# Replacements in a nanobody designed against quinol monooxygenase YgiN

The target was quinol monooxygenase YgiN from Paracidovorax valerianellae: MPLPMTMTAAHVLISFTARPEAATTFQALMAQVRHDLPAVPGCRSVRVFTQHDDPCKVTLLETWASVAAHQAHIAQVVSSGAWDALAAHLSEAPESRYLNEMAD

The starting nanobody, numbered sequentially along its chain, was: QVQLVESGGGLVQTGGSLRLSCAASGRTSDISAIGWFRQAPGKEREFVSSIYWSSGIAFYANSVKGRFTISRDNAKNTVYLQMNSLKAEDTAVYYCAALLLEPITLNRASNYEYWGQGTQVTVSS

Every structure and binding outcome here was predicted by computation, not measured.

Candidate 1 made the replacements S55D and L106F in the starting nanobody, which served as the first reference (the best design so far). S55 in CDR2 had grazed target D84, and L106 in CDR3 had grazed target A93 and P94. The candidate underperformed in silico and could not be placed reliably on the target. An aspartate beside D84 may have brought charge repulsion, though the larger F106 could also have been responsible.

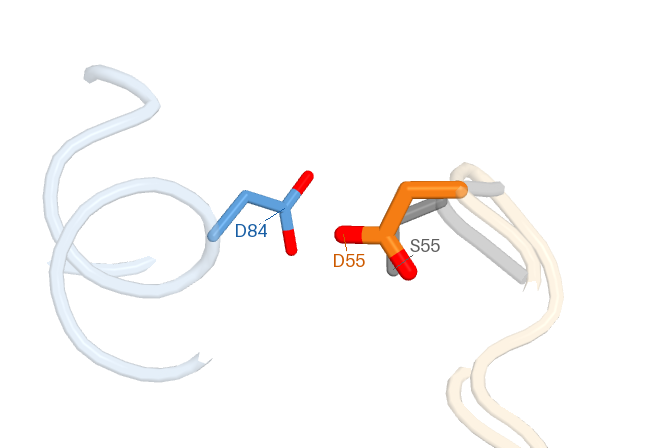
S55D near target D84, overlaid on the reference pose, with the old side chain gray, the new one orange and target residues blue. These views use one predicted model apiece and draw its polar contacts as dashes; a bond that most other predictions lack is treated as absent in the text.

Candidate 2 combined L101P and P103Y in CDR3. L101 had made no lasting contact, while P103 had rested against the target's helical residues I74, V78 and W83. Predicted affinity was essentially unchanged. P101 now lay against V78, and Y103 only brushed target Q71 and I74, so contact gained at one position may have offset contact lost at the other.

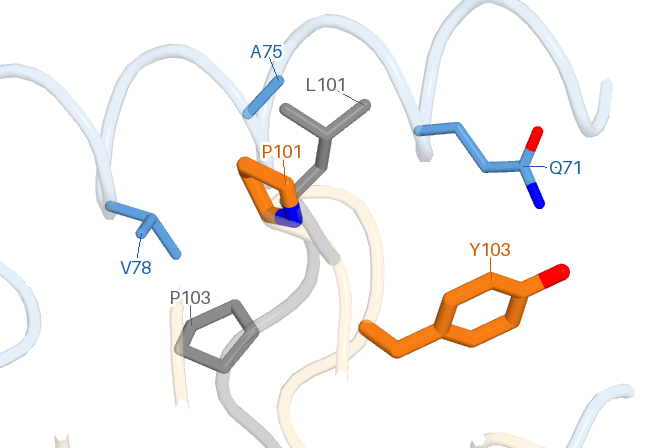
P103Y and L101P near target Q71, A75 and V78, with the old binder overlaid on the new pose.

Candidate 3 carried F59M alone. In CDR2, F59 had lain along the target loop formed by L90, S91, E92, A93 and P94. Predicted binding was weaker, and no dependable binding geometry emerged. Methionine is hydrophobic too, but its flexible chain probably covered this loop less well than a flat, rigid ring.

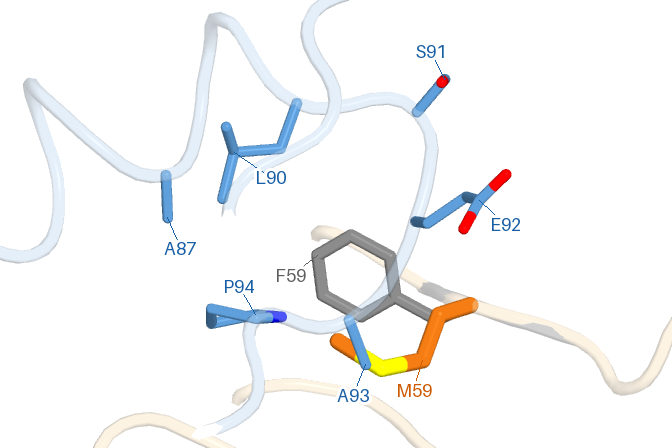
F59M beside target A87 and L90–P94, overlaid on the reference pose.

Candidate 4 paired S55P with F59A, changing the CDR2 residues that had skimmed target D84 and covered the target's L90–P94 loop, respectively. It ranked lower, with its position on the target uncertain. Alanine removed the ring and proline restricted the backbone, and either could have unsettled CDR2.

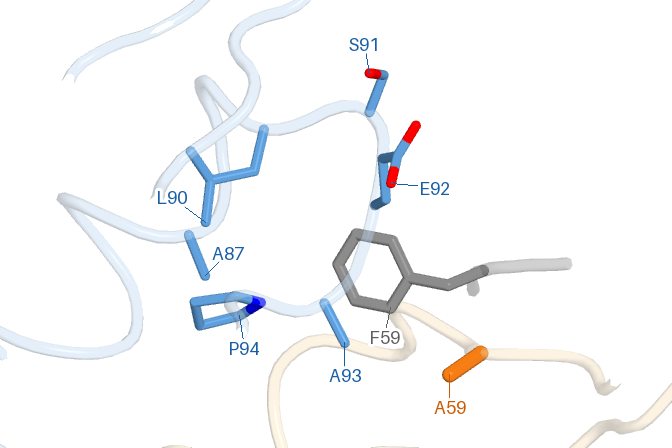
F59A beside target A87 and L90–P94.

Candidate 5 introduced I57T in CDR2 and I104D in CDR3. I57 had leaned on the target's helical A87 and A88, and I104 had sat against target W83, P94 and S96. The modelled interface deteriorated, leaving no trustworthy pose. Both replacements put polar groups against largely nonpolar surface. Burying a charge at 104 was plausibly costly, but that effect was not isolated.

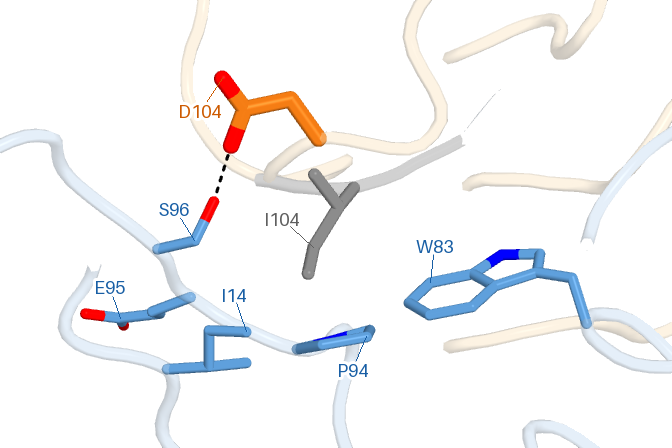
I104D among target I14, W83, P94, E95 and S96.

Candidate 6 contained F59Y and T105K. F59 had covered the target's L90–P94 loop, while T105 in CDR3 had touched target E95 and hydrogen-bonded to S96, including its backbone. Predicted affinity fell, and the complex could not be modelled with confidence. A long lysine may have been unable to reproduce threonine's short-range hydrogen bonds, or the added hydroxyl at 59 may have fitted poorly.

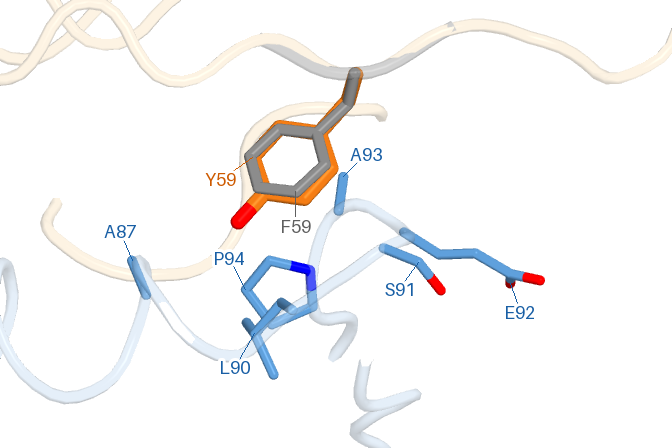
F59Y beside target A87 and L90–P94, overlaid on the reference pose.

Candidate 7 brought together Y52I and L101D. Y52 in CDR2 had both pressed against target W83 and hydrogen-bonded to it, whereas L101 had no persistent partner. The pair underperformed in silico, with no reliable placement. Isoleucine offered neither a ring nor a hydrogen-bonding group for W83, a likely loss, although the new charge at 101 may also have mattered.

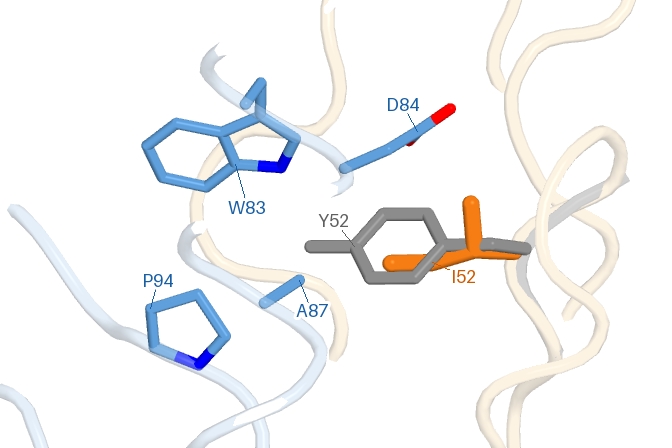
Y52I near target W83, D84, A87 and P94, overlaid on the reference pose.

Candidate 8 tested I57F alone, at the position that had met target A87 and A88. It ranked lower, and its orientation on the target was unresolved. The two alanines present a shallow helical surface, which apparently accommodated a compact, branched side chain better than a bulky ring.

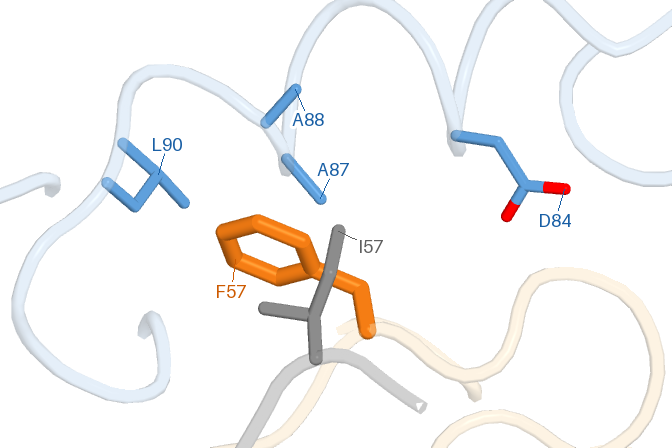
I57F near target D84, A87, A88 and L90.

Candidate 9 combined Y52F with N107T. The Y52 side chain had packed and hydrogen-bonded against target W83, and N107 in CDR3 had only brushed target E95. Predicted binding weakened, and the model gave no firm arrangement. Phenylalanine kept the ring but lacked the hydroxyl, which suggested that the hydrogen bond mattered, though N107T could have caused the decline instead.

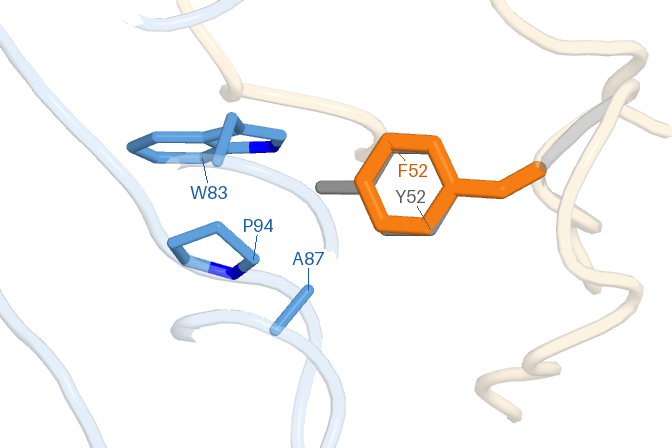
Y52F near target W83, A87 and P94, overlaid on the reference pose.

Candidate 10 made two CDR3 replacements, P103I and R108W. P103 had contacted target I74, V78 and W83. R108 had hydrogen-bonded to the backbone of target S96 while lying near the similarly charged R97. The modelled interface deteriorated, and the binding mode became uncertain. Any relief of charge repulsion was perhaps outweighed by tryptophan's bulk, the loss of that bond or a change in loop shape at 103.

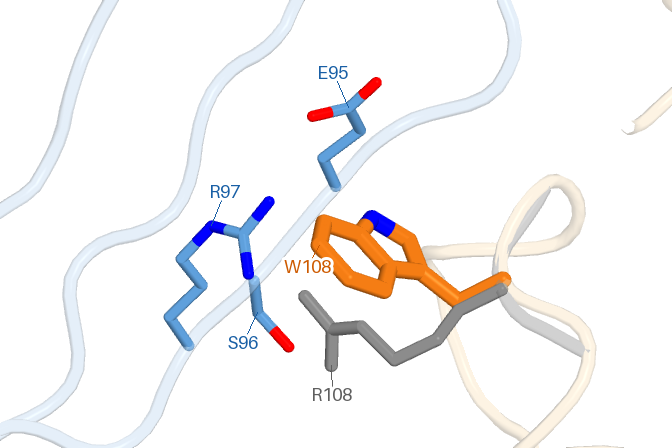
R108W near target E95, S96 and R97, overlaid on the reference pose.

Candidate 11 carried P103Y by itself, replacing the proline that had rested on target I74, V78 and W83. It outperformed the starting design in silico and became the reference. Y103 lay against V78 and formed a backbone hydrogen bond to W83. The ring probably suited this hydrophobic patch, and removing proline may have let the backbone adjust. By comparison, L101P appeared to have cancelled this benefit in candidate 2.

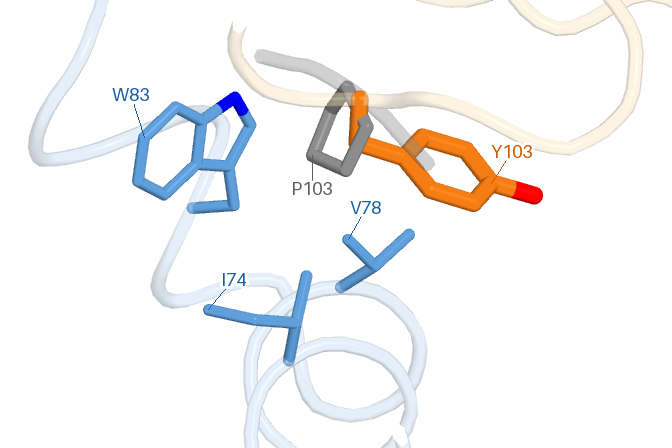
P103Y beside target I74, V78 and W83.

Candidate 12 added S32Y in CDR1, where the serine had made no consistent contact with the target. Predicted affinity fell sharply, and no credible pose remained. The contacts did not explain this, although a large ring might have crowded the neighboring binding loops.

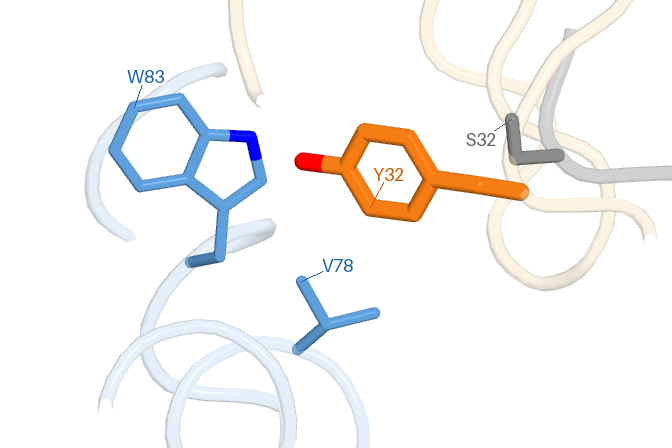
S32Y shown with target V78 and W83.

Candidate 13 joined L106Y to R108N in CDR3. In the current reference, L106 had grazed target P94, and R108 had formed a salt bridge with target E95. The candidate ranked far lower and could not be positioned reliably. Losing the salt bridge may have hurt, as may the aromatic ring at 106, a feature shared with candidate 1.

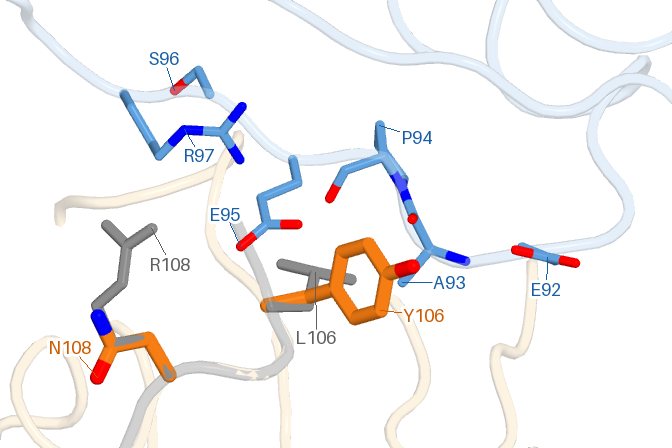
R108N and L106Y near target E92–R97, overlaid on the reference pose.

Candidate 14 introduced I104Y and T105N in CDR3. I104 had contacted target I74, W83, P94, E95 and S96, while T105 had touched E95 and hydrogen-bonded to the S96 backbone. Predicted binding was much stronger, and this became the reference. Y104 kept the isoleucine's partners and also reached the target's strand residues I14 and F16. N105 retained the threonine's contacts and added a backbone-to-backbone hydrogen bond with P94. Elsewhere, nanobody N107 gained a hydrogen bond to E95, while nanobody K65 lost one to the backbone of target S91. Fuller occupation of a hydrophobic pocket and better backbone pairing probably helped, but the two replacements could not be credited separately.

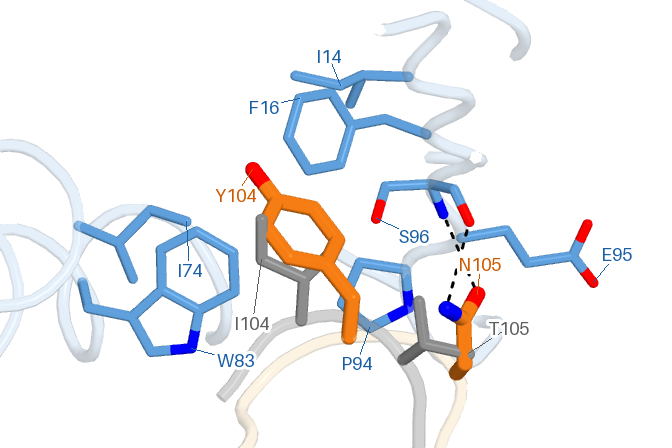
I104Y and T105N among target I14, F16, I74, W83, P94, E95 and S96.

Candidate 15 paired R108Q with N111G in CDR3. By now R108 had only glancing contact with target E95, S96 and R97, and N111 had no steady partner. Predicted affinity rose, and both replacements were carried into the new reference. Q108 merely brushed E95, G111 stayed clear of the target, and nanobody N107 gained contact with target A93. With the salt bridge already gone, removing a positive charge near R97 may have helped, or glycine may have eased the loop's conformation.

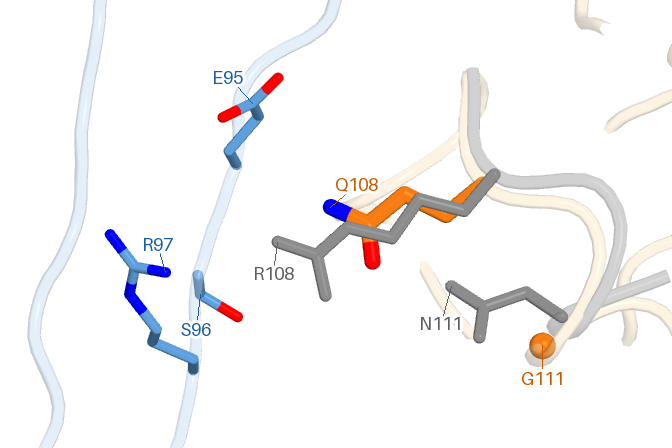
R108Q and N111G shown with target E95, S96 and R97.

Candidate 16 changed CDR2 with Y52G and S54K. Y52 had still been packed and hydrogen-bonded against target W83, and S54 had skimmed target D84. The candidate underperformed in silico. Neither new residue held a contact with the target, so the lysine formed no lasting salt bridge with D84. The loss of tyrosine's hold on W83 was the likelier cause.

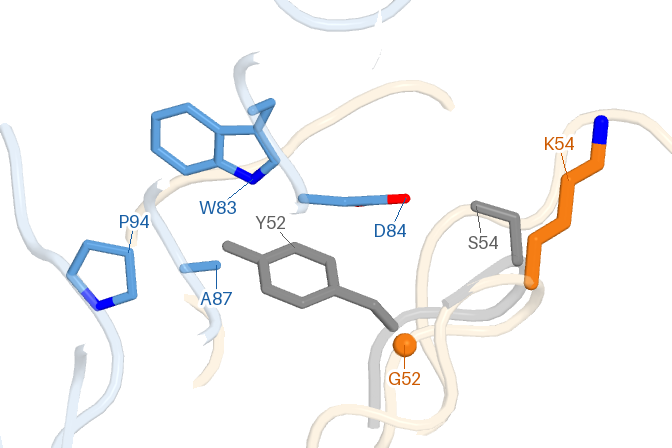
Y52G and S54K shown with target W83, D84, A87 and P94.

Candidate 17 combined Y52K and Y104F. Y52 had engaged target W83, and Y104 had occupied the pocket lined by target I14, F16, I74, W83 and P94–S96. The modelled interface deteriorated severely, with no dependable pose. Lysine was probably a poor substitute for a ring against W83, so the result did not establish whether Y104 needed its hydroxyl.

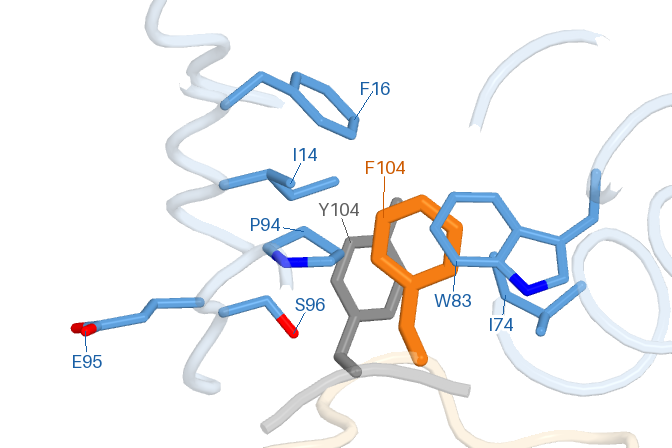
Y104F among target I14, F16, I74, W83, P94, E95 and S96.

Candidate 18 contained Y52R and N107K. Y52 had been the packing and hydrogen-bonding partner of target W83, while N107 had touched target A93 and hydrogen-bonded to E95. It ranked far lower, and its placement was unreliable. Despite the nearby acidic target residues, these long, positively charged side chains apparently could not together replace the close fit of the originals.

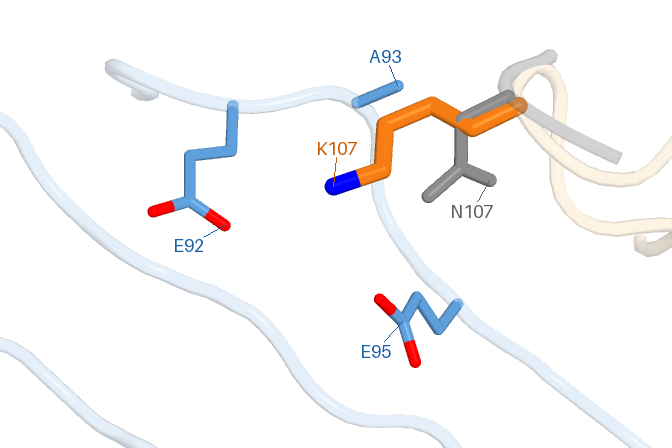
N107K near target E92, A93 and E95.

The best design overall was candidate 15, which carried P103Y, I104Y, T105N, R108Q and N111G. Its interface was modelled with confidence, and its predicted binding was far stronger than that of the starting nanobody.

Its sequence was: QVQLVESGGGLVQTGGSLRLSCAASGRTSDISAIGWFRQAPGKEREFVSSIYWSSGIAFYANSVKGRFTISRDNAKNTVYLQMNSLKAEDTAVYYCAALLLEYYNLNQASGYEYWGQGTQVTVSS

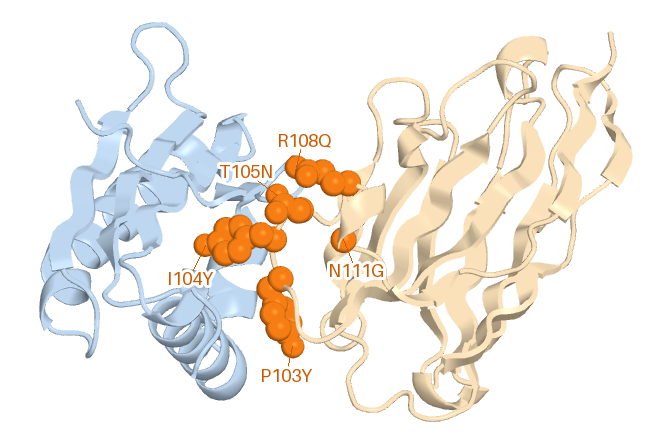
The final complex, with the target pale blue, the nanobody pale orange and side chains that differ from the start as orange spheres.

The predictions favored a binder that surrounded target W83 with aromatic rings and paired with the target backbone nearby. In CDR3, tyrosine at 103 covered target V78 and W83, and tyrosine at 104 reached into the pocket toward target I14 and F16. Short polar side chains suited the adjoining stretch: nanobody N105 bonded to the backbone of target P94 and S96, and nanobody N107 to target E95. Neutral glutamine at 108 and glycine at 111 were favored as a pair.

In CDR2, the predictions favored the original residues: tyrosine at 52 to pack and hydrogen-bond against target W83, a small serine at 55 beside target D84, compact isoleucine at 57 on target A87 and A88, and phenylalanine at 59 along the target's L90–P94 loop.

The clearest things to avoid, each tested alone, were tyrosine at nanobody position 32, phenylalanine at 57 and methionine at 59. Candidates that replaced Y52, put a ring at 106, or introduced a charge at 55, 104, 105 or 107 also ranked lower, but those warnings were less certain because each came with a second replacement.